# Editing a nanobody against a bacterial VRR-NUC domain-containing protein

The target, a VRR-NUC domain-containing protein: MTQEAFFHDWLVSHLQVRLARDYKEIKANIGEDRKHEFNKHYPDLILANQGMVLAIMEVETEESTTAEQAGRWKELAGLGAKLILMVPNHTRPKVMDLVLQAGLAGKVGVGSYEITIKM

The starting nanobody, numbered sequentially along its chain: QVQLQESGGGLVQAGGSLRLSCAASGQTFSINYMGWFRQAPGKEREFVALIRWSDGRPYYADSVQGRFTISRDNAETTVYLQMNSLKPEDTAVYYCAANGKGNYFLGEENFYWGQGTQVTVSS

This is the structural model for those sequences.
């Protein structure tokens, strides 16, 4: 497991806990054992209430914020649930450009995260 | 607060052209992207074209690429949509949309919206 893959999976797990106040049913696809399918895909997080999927979330890293990954965003945005991208704060301008180039304006939400180490 | 006013809609035959205009007023210094979405009856509102205000870079939906051209008048805070080679499937209410400066999120709730202008393309 690469350091990026470990960080990604840790963040997915952390978000699952953080979002529990807003969604009563959260399923996470962590590691290589992707167990929770949504319409033939395995989003990082499936956010639901009472059996109804309200949103899906994909967690990106600096390395994964690429035009290739935007193709996956386009696929996920077409699945019938709101797609939320969770991205590093400093990548937001690049992500917005990629979202626009993929034709996803109005279709996705973009949240951001930031890691702060105080010395 | 940004207010948007569209104009230029109407009825046109297939293969024809129309030009839409949208003027922004209010706190227009906050606009990062401005452009157009459309909504056909019984369908969700969909992206058509946006222009990045900082440098004028245009973005288009695949369905209109090569037929529609977005442009701007920076001094008047106005965008235009030149629609050529119109098809019956372009029939929709066209909404002007503006995404504010300092707002990097492109969800539908992150845009200011105009009231819409009807474009009808007859076969």
């Amino acid at each position: 497991m690469t350091q990026e893959a470990f960080f990604h999976d840790w963040l997915v797990s952390h978000l699952q806990v953080r979002l529990a106040r807003d969604y009563k049913e959260i399923k996470a696809n962590i590691g290589e054992d992707r167990k929770h399918e949504f319409n033939k895909h395995y989003p990082d997080l499936i956010l639901a209430n009472q059996g109804m999927v309200l949103a899906i979330m994909e967690v990106e890293t600096e390395e994964s914020t690429t035009a290739e990954q935007a193709g996956r965003w386009k696929e996920l945005a077409g699945l019938g649930a709101k797609l939320i991208l969770m991205v590093p704060n400093h990548t937001r301008p690049k992500v917005m450009d990629l979202v626009l180039q993929a034709g996803l304006a109005g279709k996705v939400g973009v949240g951001s995260y930031e890691i702060t180490i105080k010395m | 607060q940004v207010q948007l006013q569209e104009s230029g809609g109407g009825l046109v035959q297939a293969g024809g052209s129309l030009r839409l205009s949208c003027a922004a007023s209010g706190q227009t210094f906050s606009i990062n992207y401005m452009g157009w979405f459309r909504q056909a009856p019984g369908k969700e509102r969909e992206f058509v074209a946006l222009i990045r205000w900082s440098d004028g870079r245009p973005y288009y939906a695949d369905s209109v690429q090569g037929r529609f051209t977005i442009s701007r008048d920076n001094a008047e805070t106005t965008v235009y949509l030149q629609m050529n080679s119109l098809k019956p499937e372009d029939t929709a209410v066209y909404y002007c949309a503006a995404n504010g400066k300092g707002n990097y999120f492109l969800g539908e709730e992150n845009f200011y919206w105009g009231q819409g202008t009807q474009v009808t393309v007859s076969s």

Every structure and binding outcome here was computed, and none was measured.

## CDR1, CDR2 and the target's helix

The first candidate combined Y33P with Y59K and scored far below its parent, the starting design. In the parent, binder Y33 in CDR1 lay against target M96 and L100. Binder Y59 in CDR2 hydrogen-bonded to target D97 and packed against D97, L100 and Q101 on the same helix. Tyrosine offers both a broad ring and a hydroxyl, a pairing that proline and lysine lack. The candidate had no reliable binding pose, so its new contacts were unknown.

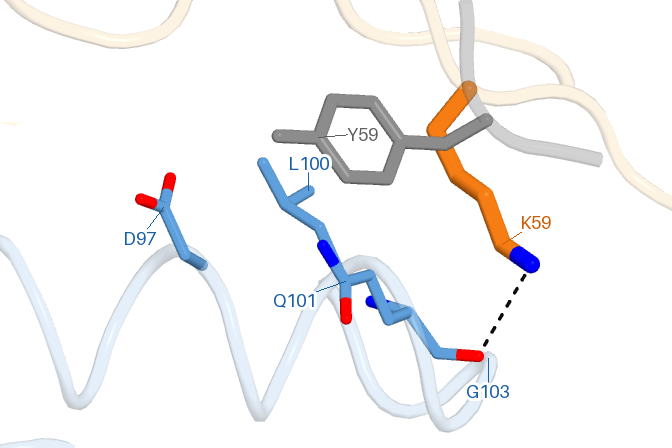
Y59K beside target D97, L100 and Q101, with the old side chain in gray, the new one in orange and target residues in blue. Here and below, any dashes link polar atoms that lie close in one sampled model; some don't hold up in repeat predictions, and the text doesn't count them.

Y33N with F111L also underperformed by a wide margin in silico, and its placement was uncertain. Binder F111 in CDR3 had made no steady target contact, which left Y33N as the likelier cause. A small, polar asparagine would cover the nonpolar target M96 and L100 poorly.

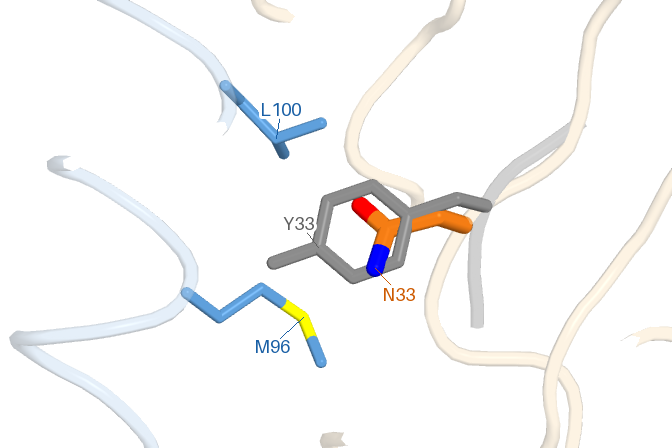
Y33N beside target M96 and L100.

A candidate carrying Y59H, G107S and E109F came out behind in the prediction. In the parent's CDR3, G107 made a backbone hydrogen bond with target V108, and E109 formed a salt bridge with target K82. Phenylalanine cannot make that bridge, and histidine has less reach than tyrosine. Without a dependable pose, these effects could not be separated.

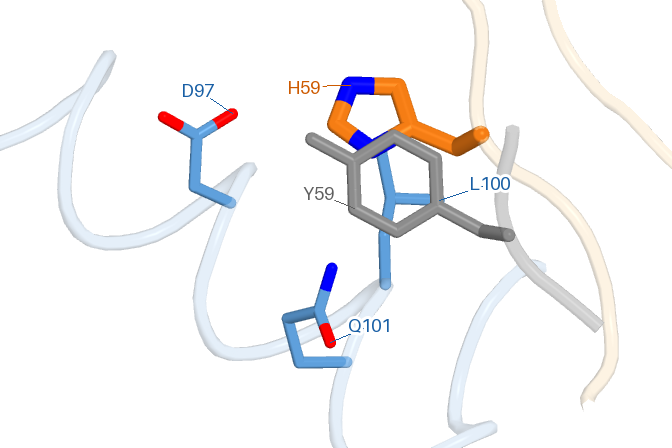
Y59H near target D97, L100 and Q101.

Predicted binding was far weaker with R57T, Y59T and F105M, and no clear pose emerged. Binder R57 had formed a salt bridge with target D97, so the short, neutral threonines replaced both a charged partner and a hydrogen-bond partner of that aspartate. The methionine replaced a CDR3 ring that had rested on target V110.

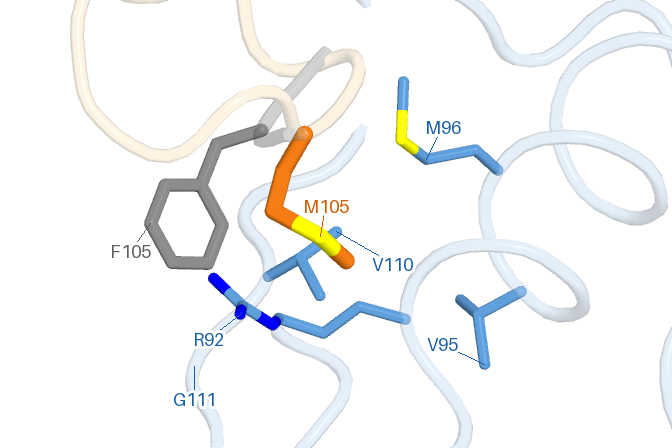
F105M among target R92, M96, V110 and G111.

Y59H, now paired with F111L, scored below the parent and again left the complex unresolved. Since binder F111 had no steady partner, the result suggested that histidine could not stand in for Y59 against target D97, L100 and Q101. An indirect effect on the shape of CDR3 remained possible.

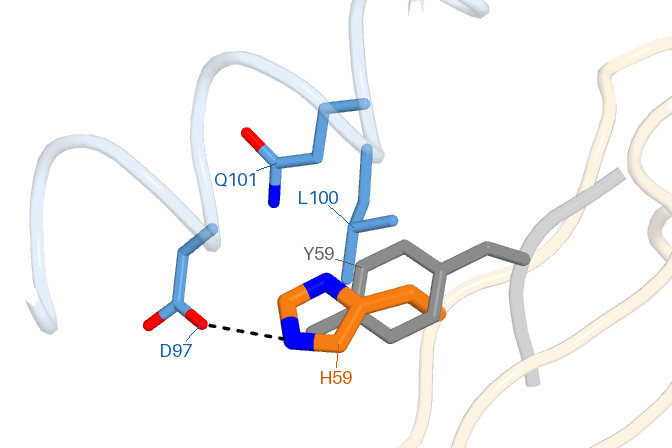
Y59H alongside target D97, L100 and Q101.

## CDR3 and the target's strand

The candidate with F105M and L106Q underperformed in silico. Binder L106 had nestled against target M96 and V99 while its backbone hydrogen-bonded to target G106. Glutamine could keep such a backbone bond, but would bring a polar amide into a greasy site. This was a plausible cost, although no trustworthy pose confirmed it and F105M may have contributed.

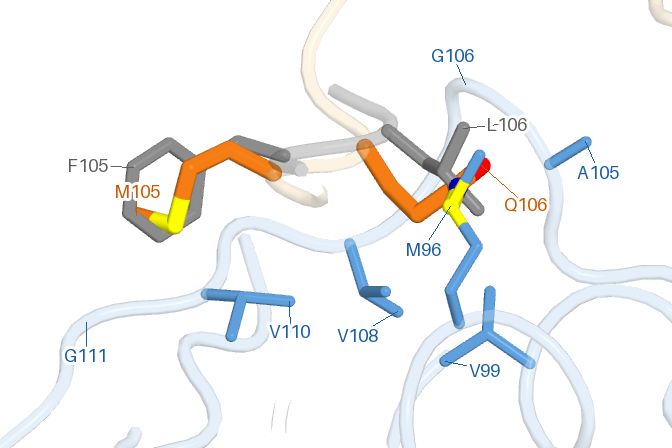
L106Q and F105M near target M96, V99, G106 and V110.

Y33R, Y59K and N103D together came out far behind, with no convincing pose. Binder N103 had no lasting target contact, whereas both tyrosines had covered the target's helix. Positive charge might seem attractive near target D97, but flexible, charged side chains probably made poor substitutes for rings against target L100.

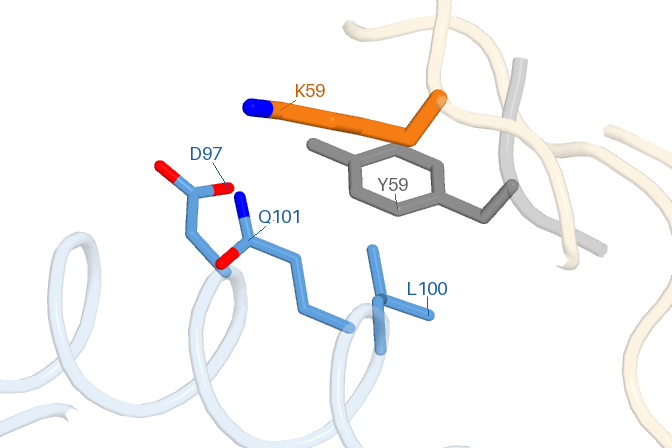
Y59K next to target D97, L100 and Q101.

F105D, made alone, outperformed the starting design in silico and became the parent. Phenylalanine had simply packed against target V110. Aspartate touched both target G109 and V110 and hydrogen-bonded to the V110 backbone, as a carboxylate can at an exposed strand edge. Elsewhere, binder L50 gained contact with target L100, and binder Y104 with target P93. The benefit may therefore have come from the new bond, from a better seating of the binder, or from both.

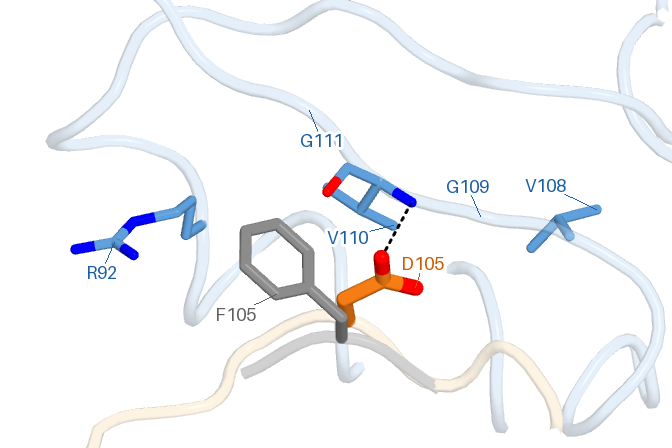
F105D beside target V108, G109 and V110.

R57K with G107S strengthened predicted binding, and both edits were carried forward. In the parent, binder R57 only grazed target D97 and Q101, whereas K57 formed a salt bridge with D97. Binder S107 kept glycine's backbone hydrogen bond to target V108, and binder L50 lost its packing against target L100. The restored bridge was the most visible explanation, though serine could also have stiffened CDR3.

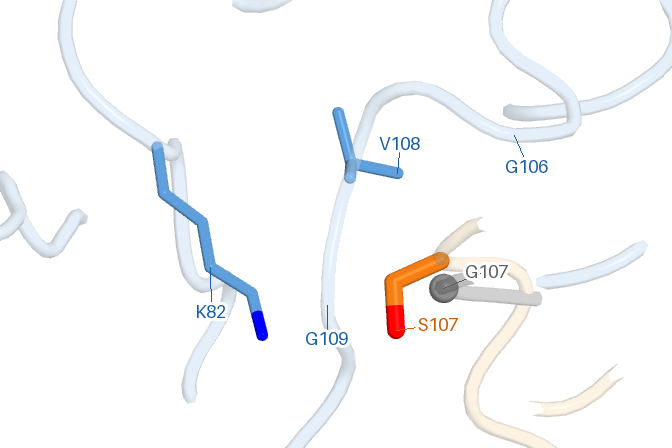
G107S near target K82, V108 and G109.

## Around target M96

Y33K, Y59S and Y104F produced a candidate that scored below the parent. Binder K33 still lay against target M96 and L100, and binder F104 kept the tyrosine's contacts with target R92, P93 and M96. Binder S59, however, touched only target L100, giving up Q101 and the hydrogen bond to D97. Serine's hydroxyl probably sat too close to the backbone to do the same job. New packing of binder F47 on target L100 and binder L106 on target A105 did not rescue the candidate.

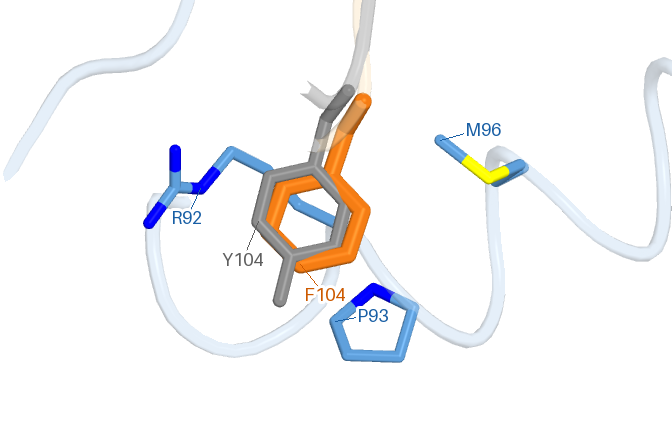
Y104F against target R92, P93 and M96.

The CDR3 pair N99L and N110S came out ahead in the prediction, giving a new parent. The edited residues' own contacts did not explain this: binder position 99 only brushed target M96 before and after, and position 110 had no steady partner. Binder L106 did gain a backbone hydrogen bond with target V108, so one or both edits may have helped CDR3 align with the strand.

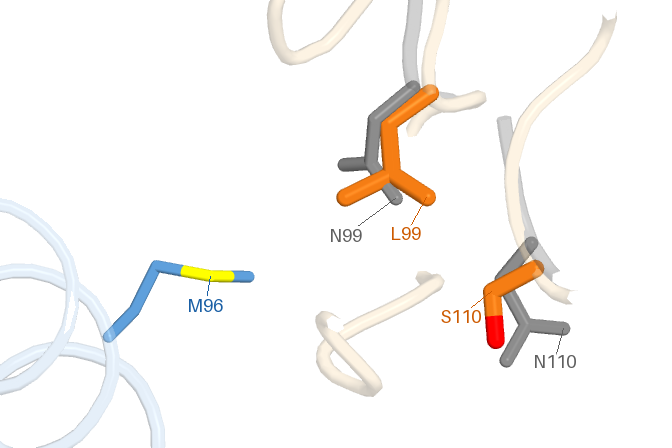
N99L and N110S, shown with target M96.

## Target D97 and the neighbouring surface

With L50I, Y59R and L106I, predicted binding was weaker. Binder R59 still packed against target L100 and Q101 but lost the hydrogen bond to D97 and, despite its charge, formed no salt bridge. Binder I106 added packing against target A105 and V108 but lost the backbone bond to V108. Binder I50 settled onto target L100, which L50 had only grazed.

The changes spread further. Binder G102 and D105 gained hydrogen bonds to target R92 and V110, respectively. Binder Y33 left target L100, binder F47 left target G103, and binder E108 lost its backbone bond to target G106. The added contacts apparently did not offset those surrendered.

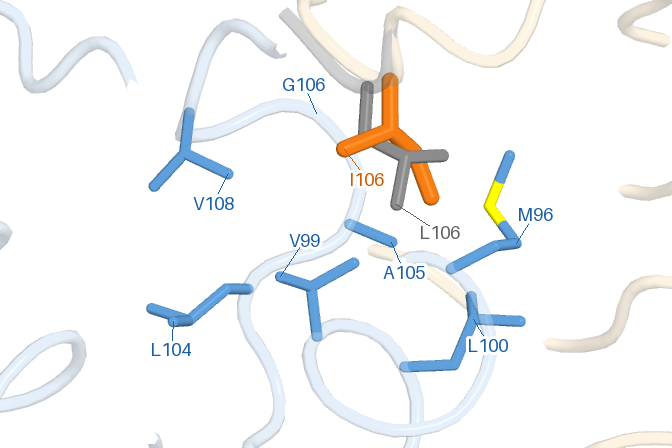
L106I among target M96, V99, L100, A105 and V108.

K57E with N103W fell behind the parent in the prediction. Binder K57 had been salt-bridged to target D97, whereas E57 made no steady contact, as expected for one carboxylate facing another. Binder W103 merely skimmed target M96, as the asparagine had. Charge reversal was thus the likelier cause.

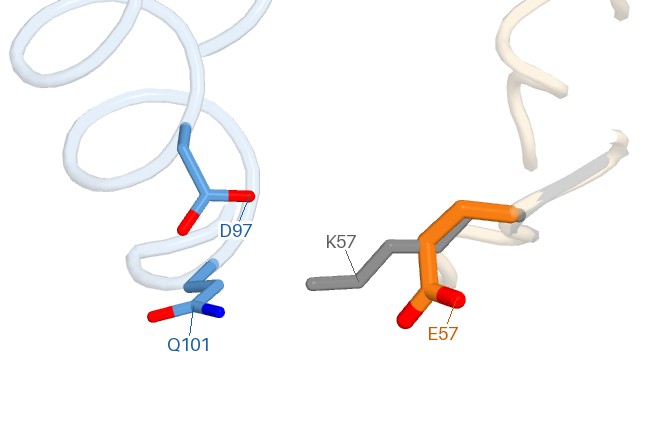
K57E near target D97 and Q101.

Y59K and S107E together scored far below the parent and gave no reliable pose. The lysine once more displaced the tyrosine that served target D97, L100 and Q101. Binder S107 had bonded to target V108 through its backbone, which glutamate could in principle also do. Every earlier candidate with Y59K had also fallen far behind, so this one said little about glutamate itself.

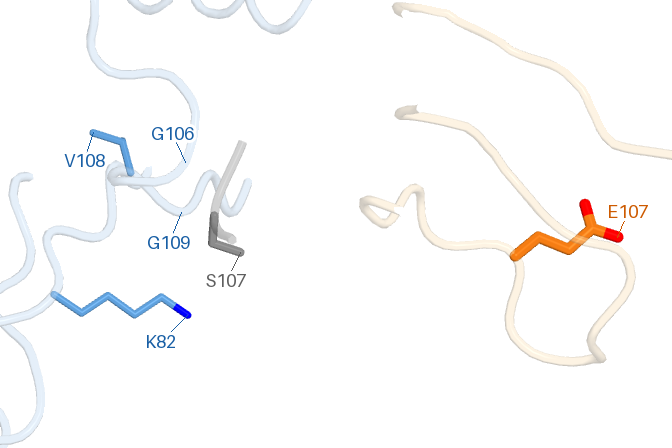
S107E, with the variant laid onto the earlier design's pose, near target K82, V108 and G109.

## The target's loop and strand edge

A candidate with Y33N, D105S and F111T underperformed heavily in silico and could not be placed with confidence. In this parent, binder D105 only packed against target G109, without its earlier hydrogen bond, and binder F111 just brushed target G106. Binder Y33 still covered target M96 and L100, making its loss the leading suspect, though not an isolated one.

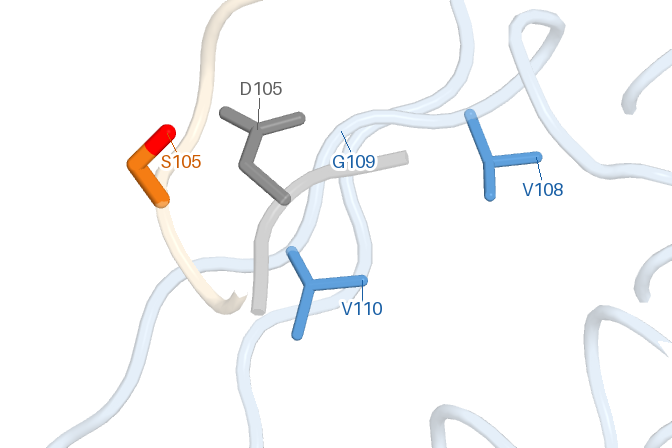
D105S beside target V108, G109 and V110.

L106I with E108Q weakened predicted binding. Binder I106 kept target M96 and V99 and gained packing against A105 and V108, but lost L100 and, once again, the backbone bond to V108. Binder Q108 only touched target G106, where E108 had made a backbone hydrogen bond. Isoleucine branches next to the backbone and may have disturbed the pairing of CDR3 with the target, consistent with both candidates that carried it.

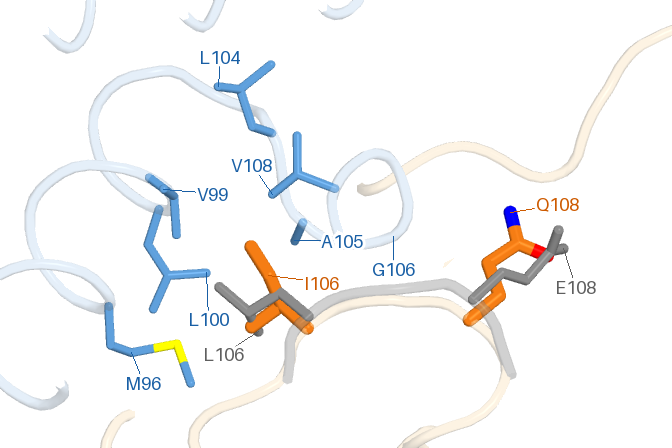
L106I and E108Q near target M96, V99, G106 and V108.

N32G, W53R and S107L together outperformed the parent in silico and were kept. Binder L107 retained the backbone bond to target V108 and added packing against target K82, V108 and G109, while binder L106 gained a backbone bond with target K107. Binder G32 gave up a marginal contact with target M96, and position 53 had no steady partner before or after. Leucine's nonpolar cover over the strand was the most direct explanation, though the other edits could have helped indirectly.

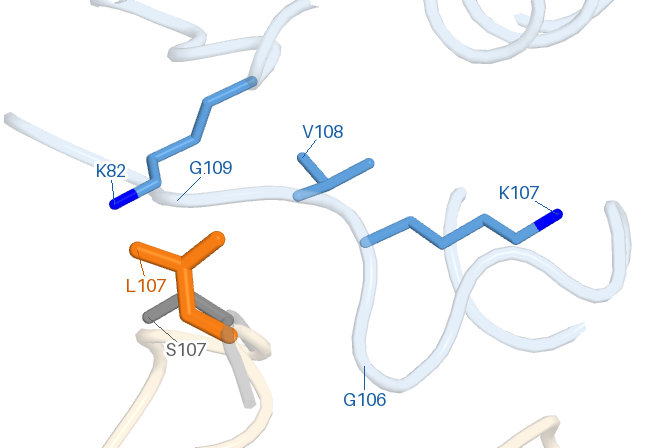
S107L against target K82, V108 and G109.

## The whole interface

That candidate was the best overall, with a confidently modelled interface and predicted binding far stronger than the starting design's. It carried N32G, W53R, R57K, N99L, F105D, S107L (originally G107) and N110S.

Its sequence: QVQLQESGGGLVQAGGSLRLSCAASGQTFSIGYMGWFRQAPGKEREFVALIRRSDGKPYYADSVQGRFTISRDNAETTVYLQMNSLKPEDTAVYYCAALGKGNYDLLEESFYWGQGTQVTVSS

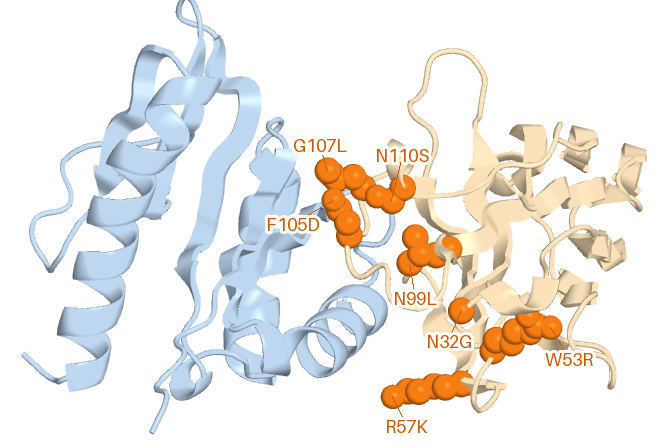
The final complex, with the target in pale blue, the binder in pale orange and side chains that differ from the start as orange spheres.

On the target's helix, the predictions favored aromatic cover: binder Y33 over target M96 and L100, Y59 over D97, L100 and Q101, and Y104 over R92, P93 and M96. Target D97 was best served by the hydrogen bond from binder Y59 and by positive side chains at binder positions 52 and 57. Framework F37 and F47 packed against the target's loop around A105, and salt bridges joined binder D62 to target K74 and binder E109 to target K82. Several of these residues were never varied, so their roles rested on modelled contacts alone.

Along the target's loop and strand, the predictions favored a CDR3 that paired backbone to backbone with target G106, K107 and V108, through binder positions 106 to 108. Leucine suited position 106, against target M96, V99 and L100, and position 107, over the strand. Aspartate was preferred to phenylalanine at binder position 105, the only edit tested alone, although it held no steady contact in the final model.

The predictions argued against replacing binder Y33 or Y59, placing negative charge at position 57, or putting glutamine or isoleucine at position 106. Each of those warnings was an inference from candidates that carried other edits too.